# Mutating a helical minibinder against ribosome-binding factor A

A phenylalanine sits on a β-strand of ribosome-binding factor A, close to a tyrosine on another strand and to a helix that mixes leucines with charged residues. This protein, from an unclassified Candidatus Dependentiae bacterium, was the target for a 68-residue binder with two helices.

Target sequence: MRSTVQDIKRRQKESLLYREISKLFLEVALDNPGFQSLFINKVVLSPDKGLCTVYFYSPKGIDFFKTQLEALKLFKPSLRKALSQTINSRRVPQIVFAFDSQLEKQEHIEQLLDQIKQEND

Starting binder: SEEDFREIIQVHEEGKAAFFEKLREIREESGEITEEEFENALEEMEEYIRKNLEVAIEEIRERRREQQ

Computed backbone of the complex, before any changes:
Amino acid sequence: MRSTVQDIKRRQKESLLYREISKLFLEVALDNPGFQSLFINKVVLSPDKGLCTVYFYSPKGIDFFKTQLEALKLFKPSLRKALSQTINSRRVPQIVFAFDSQLEKQEHIEQLLDQIKQEND
Amino acid sequence: SEEDFREIIQVHEEGKAAFFEKLREIREESGEITEEEFENALEEMEEYIRKNLEVAIEEIRERRREQQ
Repeated sequence: MRSTVQDIKRRQKESLLYREISKLFLEVALDNPGFQSLFINKVVLSPDKGLCTVYFYSPKGIDFFKTQLEALKLFKPSLRKALSQTINSRRVPQIVFAFDSQLEKQEHIEQLLDQIKQEND
Repeated sequence: SEEDFREIIQVHEEGKAAFFEKLREIREESGEITEEEFENALEEMEEYIRKNLEVAIEEIRERRREQQ
């Protein structure tokens, strides 16, 4: 209960980062065909907000994601620069790119169903 | 794996494909993509995905009800 305010603020920052990172990613993906087969599923901040993990998925699978890691690492500096200009924070978190292997599980589909219910209510 | 998951992924793929094709076409015709054109294409992609995810999710719900 005492950590609830910190959890809410962390979730709010995750939502902001998700929107900004997704927009910046789509911008660079225009000229990077491999990126066009990746989409960002979610963004997770560490409890201290110092680490931001960007979870990707691709219908081409994790092996394809791995082929894009070198190019994604080159995207990271420009991403951090752009984030420093758009988020209201003195420190931009460290960025890590990961594959969301849980997205394919049946549990994820049920989570989407629950999310749509809440949004339509 | 499941048809439900494939349907969800297909909606995202279709929205993104249309987004990139629209922007490519604008740049080929005009030489550049304005901020307004980029934001309009982004809004169109987001609306497409939202609308079609709602349809796909409702179809999934109906199939699950009919399974018993």

All structures and outcomes here were computed, with each mutation's effect inferred from a predicted interface rather than measured. Each mutant was built on, and compared with, the best binder so far, called the working design. Mutations always refer to the binder.

## 1. F19W and R64Q

F19W enlarged an aromatic residue in the first helix, and R64Q removed a charge from the second. The starting binder had no reliable placement on the target, so neither old residue had assignable contacts. The mutant was predicted to bind more weakly, and its placement was also uncertain.

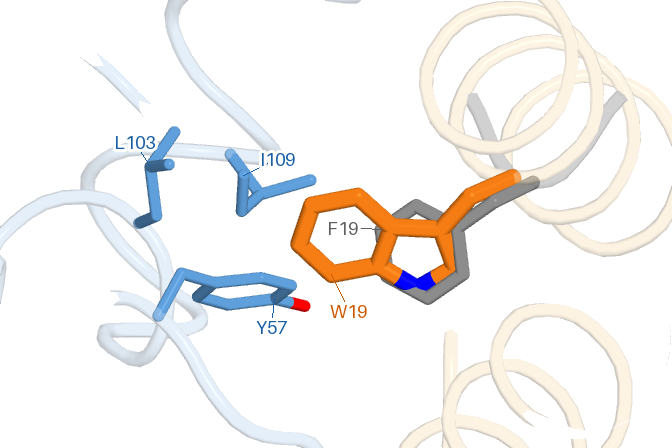
F19W near target Y57, L103 and I109, with the old binder overlaid on the new pose; in close-ups the old side chain is gray, the new one orange and target residues blue. Dashes in these pictures mark polar contacts in a single prediction; some don't hold up in repeat predictions, and the text doesn't count them.

## 2. R27Q

R27, in the first helix and without known partners, became a neutral glutamine. The change was predicted to be damaging. With neither version convincingly docked, contacts could not explain why.

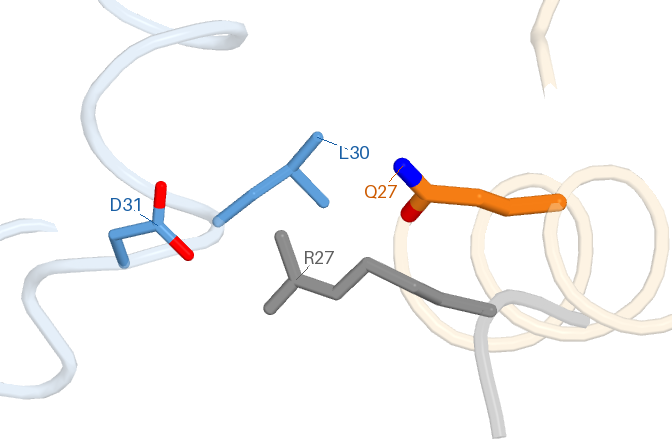
R27Q with target L30 and D31.

## 3. F20A and F38I

This mutant removed an aromatic ring from each helix, at positions whose contacts were undefined. Predicted binding weakened. The binder still lacked a dependable position, and the cost could not be divided between the mutations.

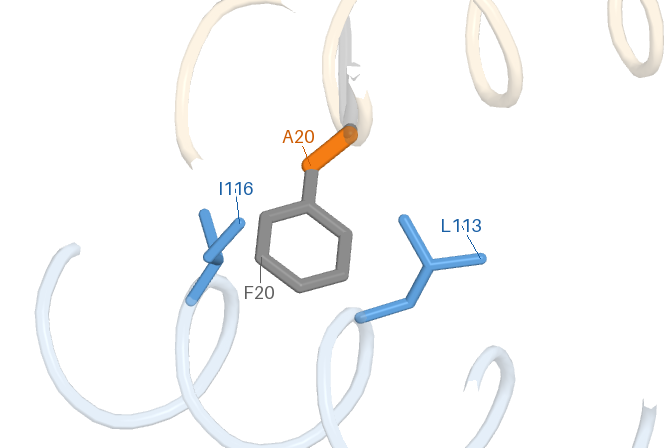
F20A with target L113 and I116, the old binder overlaid on the new pose.

## 4. F20S and R64Q

A small, polar serine replaced binder F20, accompanied by glutamine in place of R64; neither original had an established contact. The pair was predicted to be damaging, and no trustworthy interface emerged.

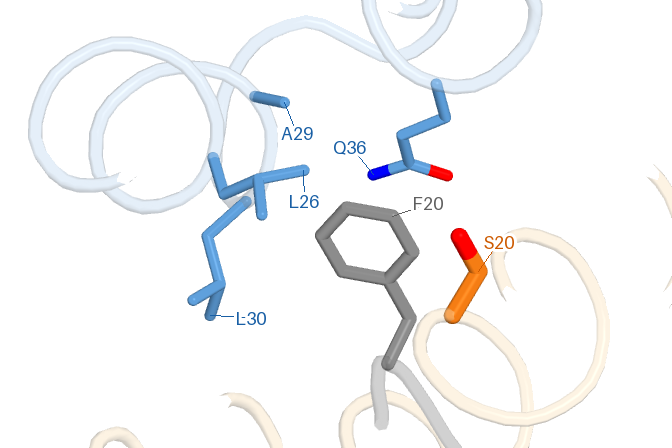
F20S with target L26, A29, L30 and Q36.

## 5. F38R

F38, whose surroundings on the target were unresolved, traded its ring for a flexible, positive side chain in the second helix. The mutant was predicted to bind more weakly, with docking too uncertain to suggest a cause.

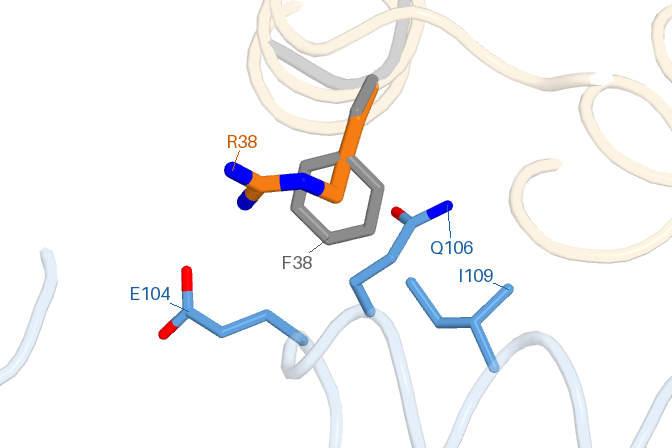
F38R with target E104, Q106 and I109, the old binder overlaid on the new pose.

## 6. F5W and F19R

Two phenylalanines in the first helix, neither with identifiable partners, changed together: F5 grew to tryptophan and F19 became arginine. The combination was predicted to be damaging and left the binding mode undefined.

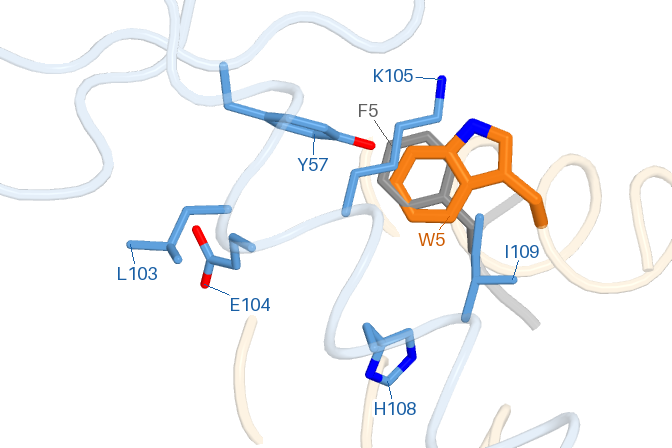
F5W with target Y57, L103, E104 and I109.

## 7. F20Q

Binder F20, still without assignable contacts, was changed alone to glutamine. Weaker binding was predicted, again without a credible complex. Alanine, serine and glutamine here had all appeared in poorer mutants, hinting that the ring was useful, though only this mutant isolated the position.

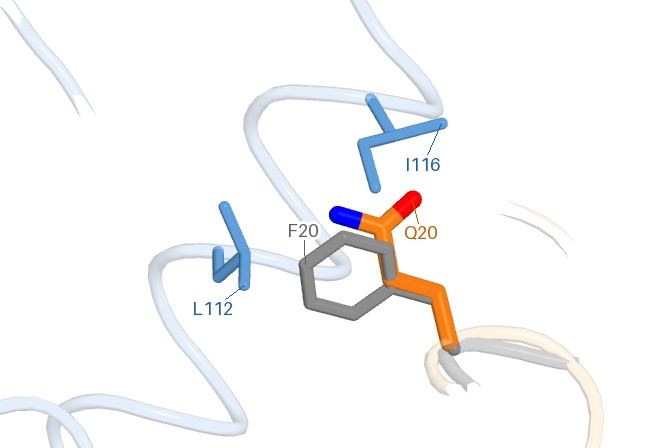
F20Q with target L112 and I116, the old binder overlaid on the new pose.

## 8. R27A and R61K

R27A shortened a first-helix arginine, while R61K kept a positive charge in the second helix. Neither arginine had a defined partner. The mutant was predicted to bind more weakly and offered no interpretable contacts, so the starting sequence remained the working design.

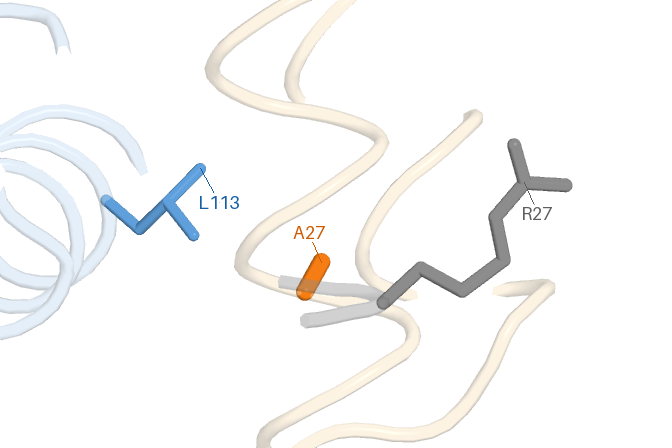
R27A with target L113, the old binder overlaid on the new pose.

## 9. I57Q

I57, a branched hydrophobic residue in the second helix with no known contacts, became glutamine. This mutation was predicted to be advantageous and was carried forward.

The binder now docked confidently, with Q57 against target L113. That contact seems too modest to explain the gain. Perhaps removing a hydrophobic side chain discouraged competing arrangements, but there was no reliable earlier complex for comparison.

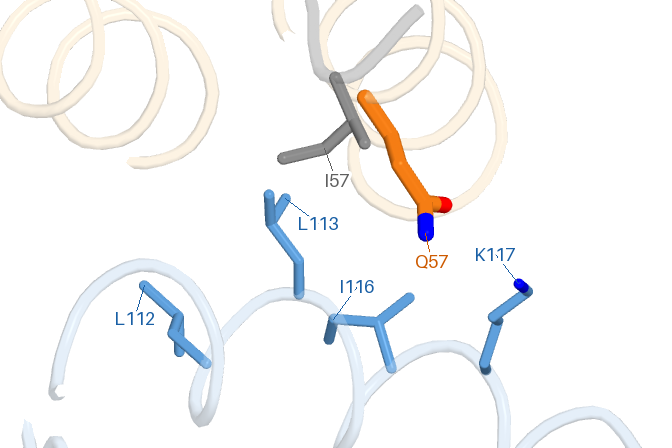
I57Q with target L112, L113, I116 and K117.

## 10. F38Q and R64I

In the working design, binder F38 lay against target K23 and E27, while binder R64 touched target Q106 and formed a salt bridge with E110. Mutating them to glutamine and isoleucine, respectively, was predicted to be severely damaging.

The docking became uncertain again. A ring can cover the aliphatic portions of charged side chains, and arginine complements glutamate, so the second helix may have lost a hold near each end. Either mutation could have dominated.

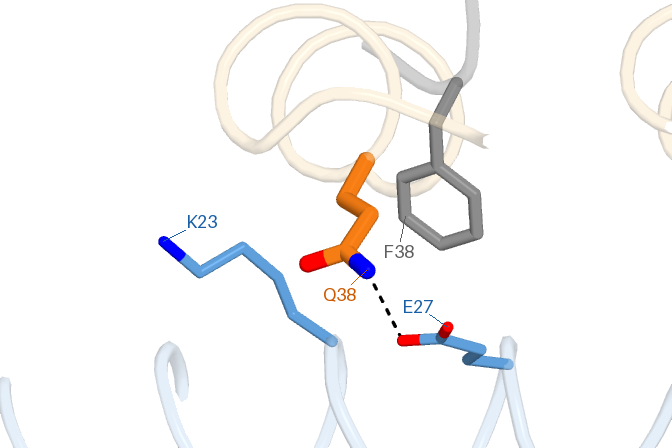
F38Q with target K23 and E27.

## 11. K16Q

K16, in the first helix, hydrogen-bonded to the backbone of target Q36 and L38 and rested against F39. With glutamine there, the binder was predicted to bind more tightly, and it became the working design.

Q16 kept the bond to the L38 backbone. Elsewhere, binder R24 gained a hydrogen bond to target Q36, and binder F38 reached target L26. A neutral amide probably suited this partly hydrophobic spot because it could bond to the backbone without burying a charge.

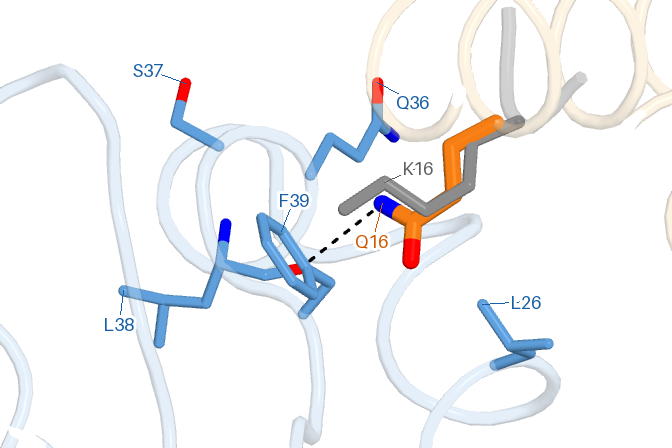
K16Q with target L26, Q36, L38 and F39.

## 12. F5K and Q57F

Binder F5 nestled against target Y57, L103 and E104, whereas binder Q57 no longer made a persistent contact. The mutant carrying lysine at 5 and phenylalanine at 57 was predicted to bind much more weakly.

K5 touched target E104 and hydrogen-bonded to its backbone, but lost Y57 and L103; F57 met target L112. Losing aromatic packing at position 5 is a plausible cause, although restoring a hydrophobic residue at 57 may also have undone the earlier benefit.

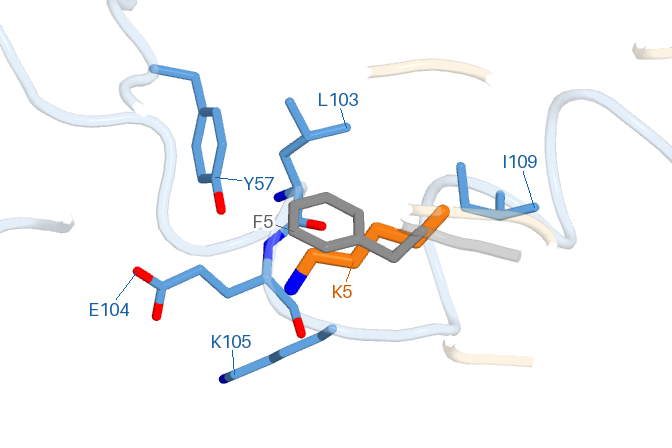
F5K with target Y57, L103, E104 and I109.

## 13. F19Y and L42F

Binder F19 touched target L26, and L42, on the second helix, touched target K23. Together, F19Y and L42F were predicted to be advantageous, and both entered the working design.

Y19 stayed on L26, while F42 spread across target R19, S22, K23 and L26. Binder E39 gained a salt bridge to target R19, and binder F38 lost contact with L26. The broader coverage of the target helix by F42 is the likeliest explanation, but neither mutation was tested alone.

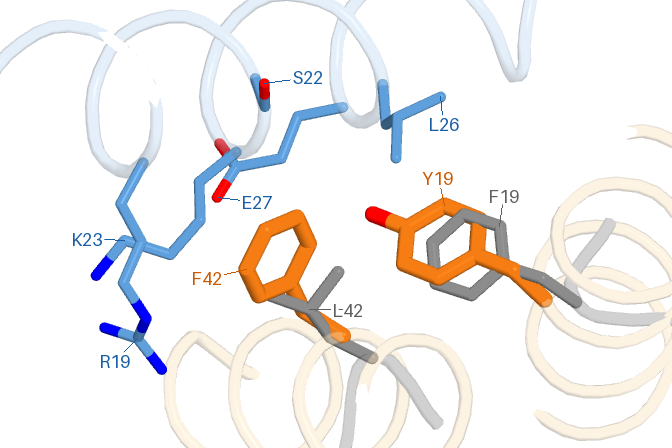
L42F and F19Y with target R19, S22, K23, L26 and E27.

## 14. I8Y and F20A

In the first helix, I8 contacted target L113, and F20 lay across target L26, A29, L30 and Q36. Introducing tyrosine at 8 and alanine at 20 greatly weakened predicted binding.

Y8 reached target F39, L103, I109 and L113 and hydrogen-bonded to N41, and binder E43 paired with target R19. However, A20 only grazed L30, and binder R27 lost its contact with that leucine. Uncovering this hydrophobic patch probably outweighed the gains, consistent with the other position 20 mutants, though the bulkier Y8 may have contributed.

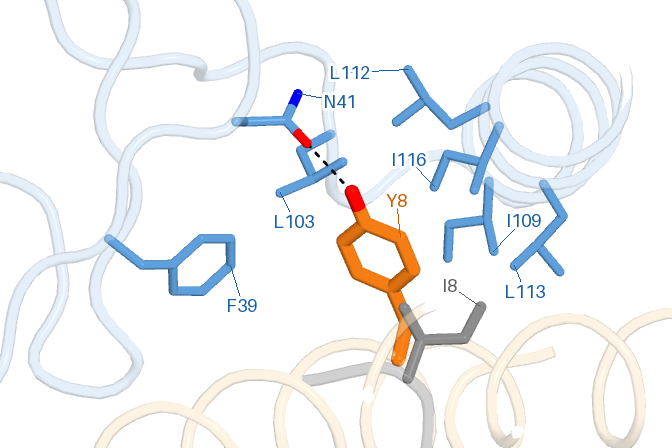
I8Y with target F39, N41, L103, I109 and L113.

## 15. I9F and R61L

Binder I9 sat against target F39, Y57 and P59, while binder R61 lay near the similarly charged target K117. The mutant with phenylalanine at 9 and leucine at 61 was predicted to bind more tightly and became the working design.

F9 kept the same partners, and L61 had no lasting contact. Binder Q16 gained a hydrogen bond to the target Q36 backbone, although binder H12 left target F39 and binder D4 approached the negative target E110. A better fit among the target's rings, relief of charge repulsion, or both could account for the improvement.

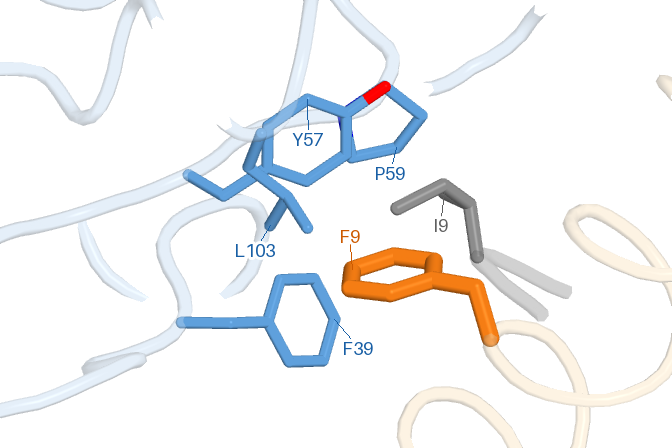
I9F with target F39, Y57, P59 and L103.

## 16. E2K and Y19A

E2K reversed a negative charge lying near target E107, and Y19A removed a ring resting on target L26. The pair was predicted to be damaging.

K2 only brushed target E104, and A19 scarcely reached L26. Binder Q16 and M45 also lost L26. Near the binder's N-terminus, S1 gained a backbone hydrogen bond to target Q106, F5 reached target E104 and I109, and D4 moved away from target E110. Poorer coverage of L26 likely outweighed these adjustments, though the mutations were not separated.

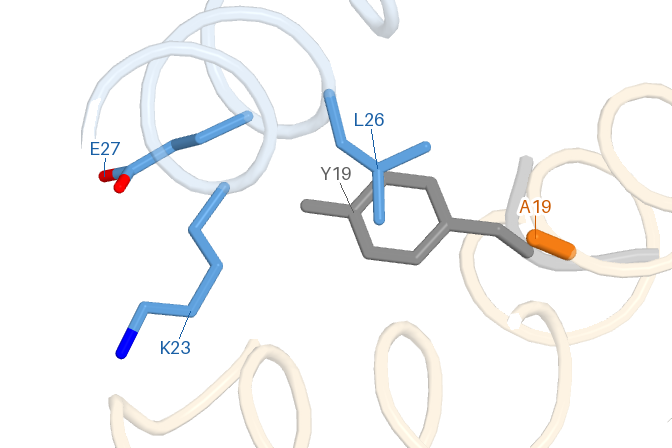
Y19A with target K23, L26 and E27.

## What this target wants from a binder

The best design was mutant 15, carrying I9F, K16Q, F19Y, L42F, I57Q and R61L. It had a confidently modelled interface and was predicted to bind far more tightly than the starting sequence.

Final binder: SEEDFREIFQVHEEGQAAYFEKLREIREESGEITEEEFENAFEEMEEYIRKNLEVAQEEILERRREQQ

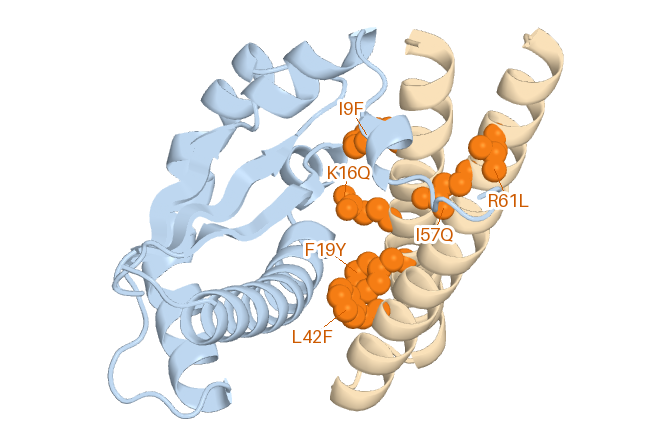
The final complex, with the target pale blue, the binder pale orange and side chains that differ from the start as orange spheres.

The predictions favor large hydrophobic side chains over the target helix bearing L26 and L30. Binder Y19, F20, F42 and M45 surrounded L26, while F20, L23 and R27 covered L30, with F38 alongside on target E27. They also favor aromatics at binder positions 5 and 9, both against target Y57, with F9 extending to F39 and P59. Between these patches, position 16 suited a neutral glutamine bonded to the backbone of target Q36 and L38.

Complementary charges bordered the modelled interface: binder E39 paired with target R19 and K23, E46 with R19, R27 with D31, and R64 with E110. Binder E2 and D4 remained near like charges, and no mutant showed that changing them helped.

The predictions argue against replacing the rings at binder positions 5, 19, 20 and 38 with small or polar side chains, and against a hydrophobic residue at 57 or, more tentatively, a positive charge at 61. Much of this evidence came from paired mutations; the individually supported gains were the glutamines at 16 and 57.